The target is a bacterial DUF4926 domain-containing protein: MNTECSQSSHFALCLNNEGYKASLEIGKLYRVIADEQATTHGLIRIVDESGEDYAFSVDRFYPIQLPQTIEAVLLTAS

The starting binder is an antibody Fv with heavy and light chains: VH: QVQLVQSGAEVKKPGASVKVSCKASGYNSDVVFDNWVRQAPGQGLEWMGEIFSLLDSTYYDEKFQGRVTMTRDTSISTAYMELSRLRSDDTAVYYCARLILIDGILHAYWGQGTTVTVSS VL: DIQMTQSPSFLSASVGDRVTITCRASQSIIIYLAWYQQKPEKAPKRLIYKATSLDSGVPSRFSGSGSGTEFTLTISSLQPEDFATYYCQQFYSFPRTFGQGTKLEIK

Backbone model:
């Protein structure tokens, strides 16, 4: 049972990339995909360096919302 | 060792502006979040906005949108908050609160607070 | 905006007591909650980050628990220096809202 979250795009700053140095870079922002099922397991779904989304431990991140103008720039640069 | 020192108390008339500074020392990190929080007399904490250092991006609480400007001058390690069109209910202590990423930990530091009094 | 509701608003307890303060979010904030202590005439000090992580230099009698919408701050054996007002703050989304505070007095 996966209920889609209606929240706008959120980003998360990676604080800890232990075990995932190819996927995540400390101090870099990643787009968050709403995923309630991941949340119930202590995970947050992130579009990582590969450009695909995966679930990572929530404690690795600091959540951020960006102004629409900056969000558009980041999305087109990917 | 990290210190945040804010500018001194201000007394302002309604309709004026105030600019509070927050100078930091004692750290070396490129990942910093500058937050501003105020506290009216006898009241709780009220978040005003945040600047993210890497993108120089800001987000303001809707309550202050159009009246608040938050900026940074990295050459002197100083963040600023300017609030315009002041009203008597803007009387508060204004705090800078800075989150600094050091060795995988996002540390929190607070300035001493700046009292702004708005009276006619 | 996510509302943060603390309970109780006021608490009186004796030295040595176990004290629990509760914070409830109006929607899930996962683990993105911090606890702050503020003494009179002082800036707040963060005690706990990401619901359960104790900040450096914070006594071990402080602990945090919870996730989702319900969170608790516990002081296992109250000390005289713990007289303060305590705030929770969510940092899951903007604006990063605070609870209204819990004033703790020592009997």

The site centres on target strand residues Leu13, Leu29 and Tyr62 through Gln65, with Thr39, Val58 and Asp59 contributed by helices. The heavy chain meets mostly hydrophobic side chains, while the light chain mixes packing with hydrogen bonds.

Numbering is sequential along each chain, and binder residues are always marked heavy or light. Each trial makes one substitution in the incumbent, the best design so far. All structures and binding effects here are computed, not measured.

## Trial 1: heavy Phe52

Leucine goes in place of heavy Phe52, which rests against target Leu29 and Ile64. Predicted affinity holds steady. Leucine keeps only Ile64, and light Arg96 loses a hydrogen bond to target Tyr62, but new packing by heavy Tyr59 and light Tyr92 may compensate.

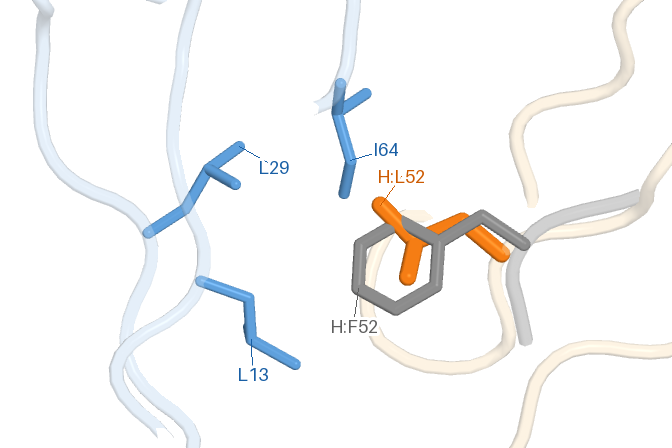
Leucine (orange) in place of heavy Phe52 (gray), with target Leu13, Leu29 and Ile64 (blue). Dashes in these pictures mark polar contacts in a single prediction; the description keeps to bonds found in a majority of the models.

## Trial 2: light Ser93

Glycine goes in place of light Ser93, which grazes target His10 and Gln65. The variant is predicted to bind about as strongly as the incumbent. Glycine makes no lasting contact, suggesting that the serine contributes little.

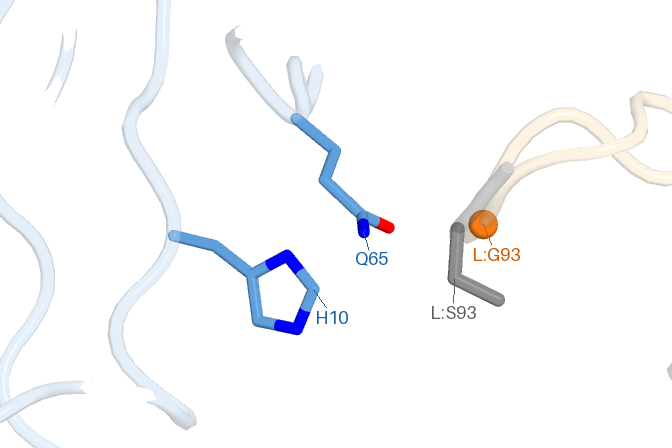
Glycine in place of light Ser93, with target His10 and Gln65.

## Trial 3: light Lys50

This trial puts arginine in place of light Lys50, which lies against target Asp59 and hydrogen-bonds to its backbone. The modelled binder is about as tight as the incumbent. Arginine keeps both interactions, so either long, positive side chain seems to serve.

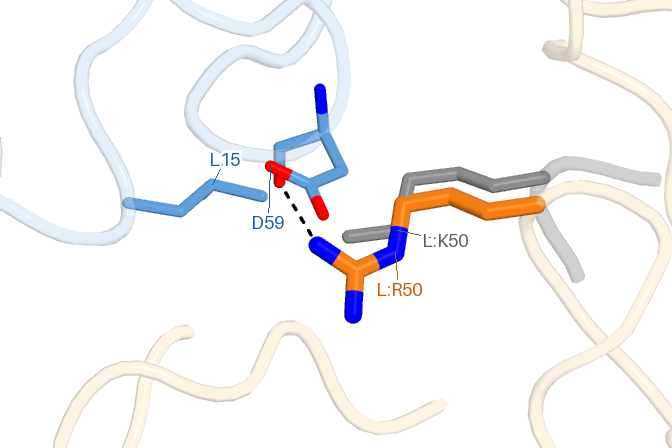
Arginine in place of light Lys50, with target Leu15 and Asp59.

## Trial 4: light Phe91

Glutamine goes in place of light Phe91, whose ring meets target Tyr62 and Pro63. Predicted binding parallels the incumbent's. Glutamine only brushes those residues, but a new hydrogen bond from light Tyr32 to the backbone of target Phe61 may offset the loss.

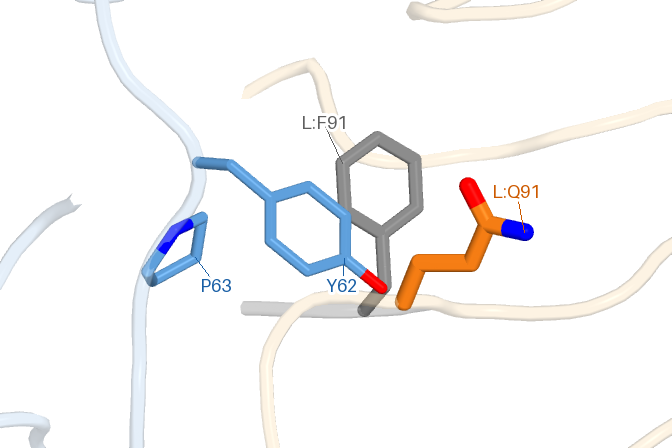
Glutamine in place of light Phe91, with target Tyr62 and Pro63.

## Trial 5: heavy Thr58

The substitution is isoleucine in place of heavy Thr58, which scarcely reaches target Pro67. Computed affinity stays level. The contact remains marginal, so the added hydrophobic surface probably has little to cover.

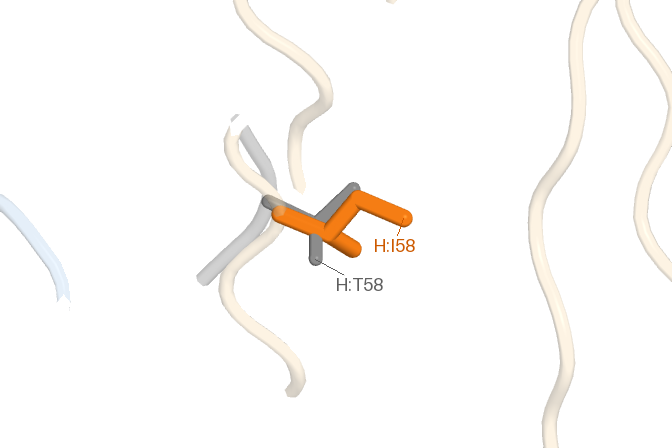
Isoleucine in place of heavy Thr58, with no target residue close enough to draw.

## Trial 6: heavy Tyr59

Asparagine goes in place of heavy Tyr59, which skims target Gln65. The variant is expected to bind about as strongly as the incumbent. Asparagine hydrogen-bonds to the Gln65 backbone, perhaps gaining no more than it gives up in bonds to water.

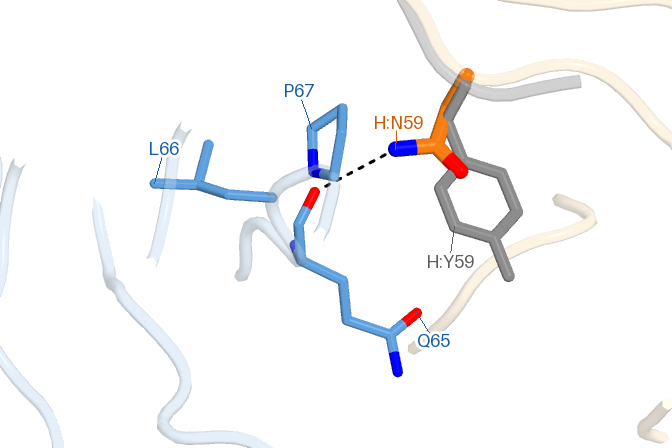
Asparagine in place of heavy Tyr59, with target Gln65, Leu66 and Pro67.

## Trial 7: light Ser93

This trial puts arginine in place of light Ser93, which has only glancing contact with target His10 and Gln65. The result is a tighter predicted binder and becomes the incumbent.

Arginine lies against target His10 and hydrogen-bonds to it, while light Tyr92 gains packing with target Pro63. Heavy Glu50 and light Arg96 lose their hydrogen bonds to the target. Reach is the likely advantage, since arginine engages a histidine that neither serine nor glycine holds.

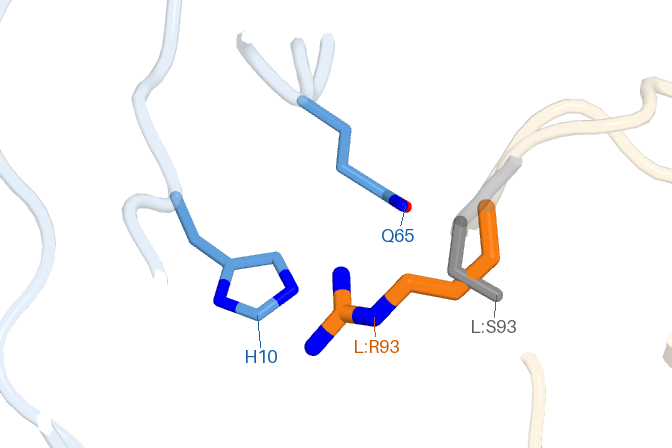
Arginine in place of light Ser93, with target His10 and Gln65.

## Trial 8: light Ile30

Tyrosine goes in place of light Ile30, which sits against target Thr39 and Val58. In predicted binding, the variant underperforms the incumbent. Tyrosine keeps Thr39 and adds a hydrogen bond to it, but loses Val58. The hydrophobic contact is apparently worth more than the polar one.

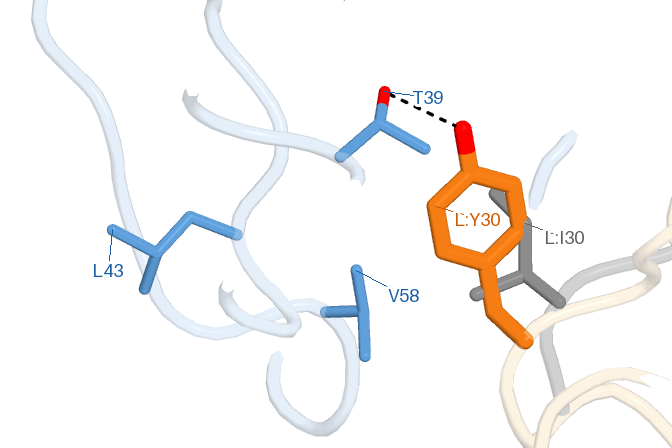
Tyrosine in place of light Ile30, with target Thr39, Leu43 and Val58.

## Trial 9: light Phe94

The substitution is leucine in place of light Phe94, which contacts target Gln65 through packing and a backbone hydrogen bond. Predicted affinity improves, and the leucine is carried forward. Both interactions persist, so the contacts do not explain the gain; the smaller side chain may simply fit more easily.

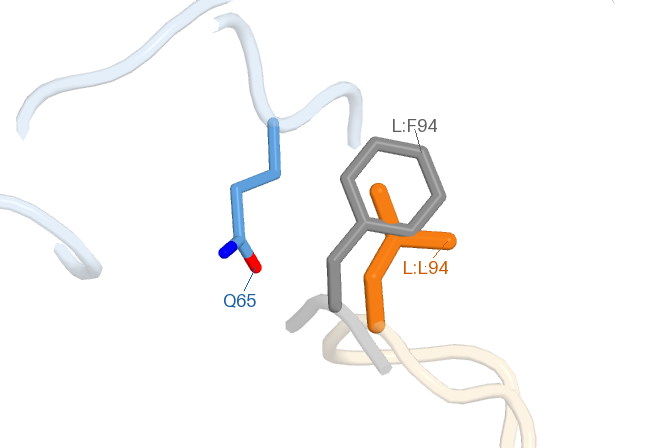
Leucine in place of light Phe94, with target Gln65.

## Trial 10: light Phe91

Glutamate goes in place of light Phe91, which touches target Tyr62 and Pro63. The variant is modelled to bind about as strongly as the incumbent. Glutamate keeps only Tyr62, which heavy Leu99 no longer touches. As with glutamine, light Tyr32 gains a possibly compensating hydrogen bond to the backbone of target Phe61.

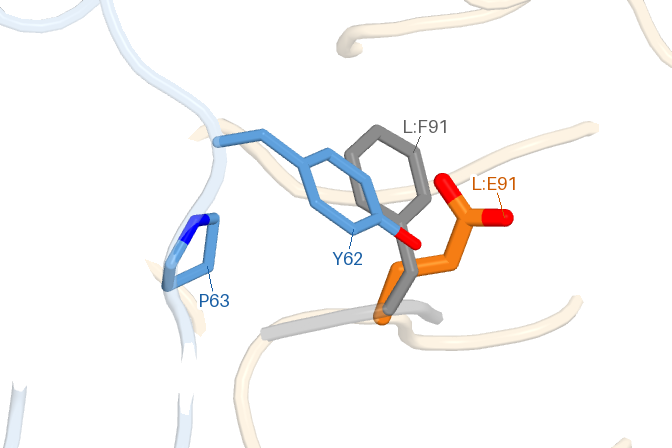
Glutamate in place of light Phe91, with target Tyr62 and Pro63.

## Trial 11: heavy Phe33

This trial puts proline in place of heavy Phe33, which spans target Leu13, Tyr62 and Ile64. The result is a looser predicted binder than the incumbent. Proline retains only Ile64, and neighbouring contacts rearrange. Its small ring probably cannot cover this hydrophobic patch, and it may also constrain the backbone.

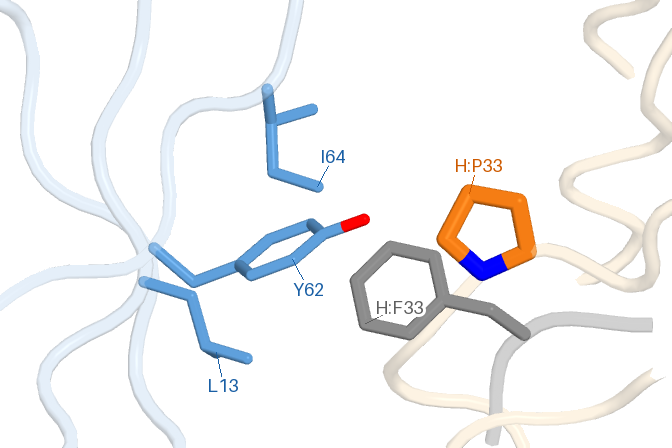
Proline in place of heavy Phe33, with target Leu13, Tyr62 and Ile64.

## Trial 12: light Arg96

Histidine goes in place of light Arg96, which in the incumbent leans on target Tyr62. The variant outperforms the incumbent in predicted binding and replaces it. Histidine hardly reaches Tyr62, so no new contact explains the gain. The arginine has lacked its hydrogen bonds to the target since trial 7, and removing a poorly satisfied charge may help.

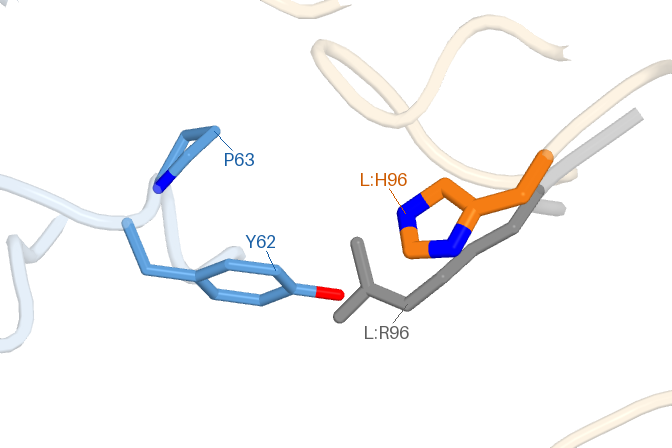
Histidine in place of light Arg96, with target Tyr62 and Pro63.

## Trial 13: light Tyr49

Asparagine goes in place of light Tyr49, a framework residue touching target Leu15. Computed affinity is essentially unchanged. Asparagine has no persistent target contact, which suggests that this packing is dispensable.

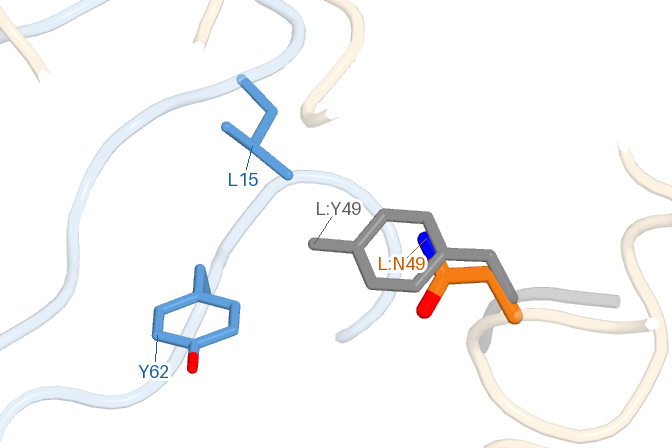
Asparagine in place of light Tyr49, with target Leu15 and Tyr62.

## Trial 14: heavy Phe33

The substitution is tyrosine in place of heavy Phe33, the ring against target Leu13, Tyr62 and Ile64. The variant is predicted to bind less strongly than the incumbent. Tyrosine keeps Tyr62 and Ile64, but both it and heavy Val31 lose target Leu13, although heavy Val32 picks it up. The hydroxyl may shift the ring on this nonpolar surface, costing a contact that proline also loses.

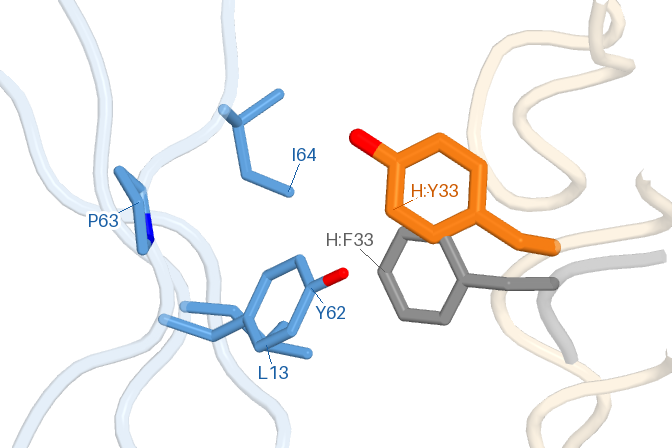
Tyrosine in place of heavy Phe33, with target Leu13, Tyr62, Pro63 and Ile64.

## Trial 15: heavy Asn28

Threonine goes in place of heavy Asn28, which has no stable contact with the target. The modelled binder is about as tight as the incumbent. Threonine makes none either, so the position probably lies outside the working interface.

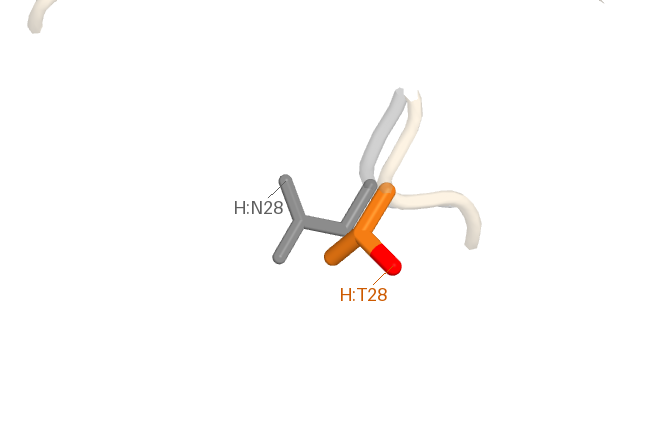
Threonine in place of heavy Asn28, with no target residue close enough to draw.

## Trial 16: light Ile31

This trial puts tyrosine in place of light Ile31, which nestles against target Val58 and Asp59. Predicted binding falls far below the incumbent's. Tyrosine keeps only Val58, while light Ile30 loses target Val58 and light Phe91 loses target Pro63. The spread of losses suggests that the bulky ring pushes its neighbours off the target.

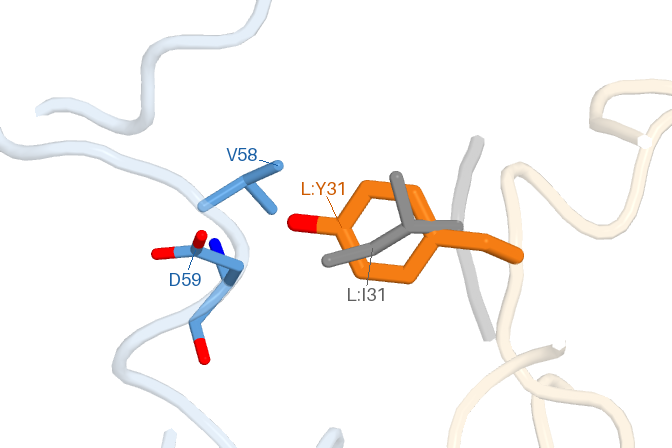
Tyrosine in place of light Ile31, with target Val58 and Asp59.

## Trial 17: heavy Ser57

Valine goes in place of heavy Ser57, which just brushes target Ile70. Predicted affinity holds steady. Valine settles against target Pro67 and Ile70, but this extra packing appears to add little.

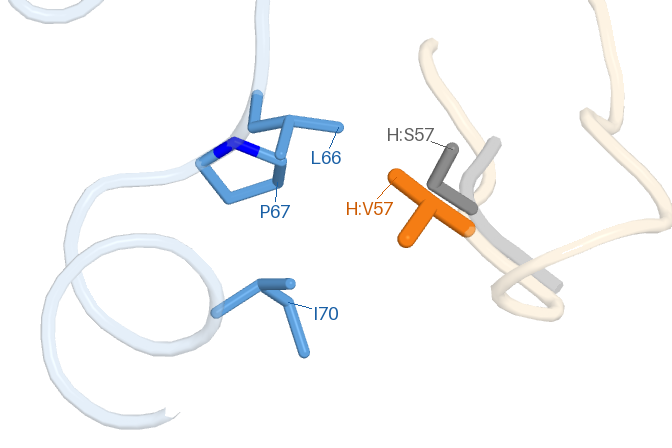
Valine in place of heavy Ser57, with target Leu66, Pro67 and Ile70.

## The overall best design

The best design carries arginine in place of light Ser93, leucine in place of light Phe94 and histidine in place of light Arg96, all in the light chain's third binding loop. It is predicted to bind far better than the start, and its interface is modelled with confidence.

Its sequence is: VH: QVQLVQSGAEVKKPGASVKVSCKASGYNSDVVFDNWVRQAPGQGLEWMGEIFSLLDSTYYDEKFQGRVTMTRDTSISTAYMELSRLRSDDTAVYYCARLILIDGILHAYWGQGTTVTVSS VL: DIQMTQSPSFLSASVGDRVTITCRASQSIIIYLAWYQQKPEKAPKRLIYKATSLDSGVPSRFSGSGSGTEFTLTISSLQPEDFATYYCQQFYRLPHTFGQGTKLEIK

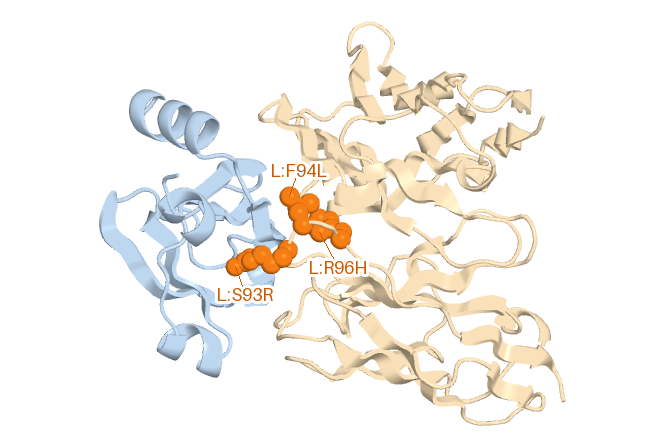
The final complex, with the target pale blue, the binder pale orange and side chains that differ from the start as orange spheres.

## What this target wants

The predictions favour closely fitted hydrophobic side chains in two places: phenylalanine at heavy 33, across target Leu13, Tyr62 and Ile64, and isoleucines at light 30 and 31, around target Val58. They also favour a long hydrogen-bonding arginine at light 93 to reach target His10, leucine over phenylalanine at light 94 beside target Gln65, and histidine over arginine at light 96 near target Tyr62. Heavy Leu55, Leu99 and Leu106 and light Tyr32 supply further contacts, though no trial varies them.

The changes to avoid, by these predictions, are proline or tyrosine at heavy 33 and tyrosine at light 30 or, above all, light 31. Heavy 52 and light 49, 50 and 91 tolerate the substitutions tried, while added contacts at heavy 57 and 59 bring no clear predicted gain.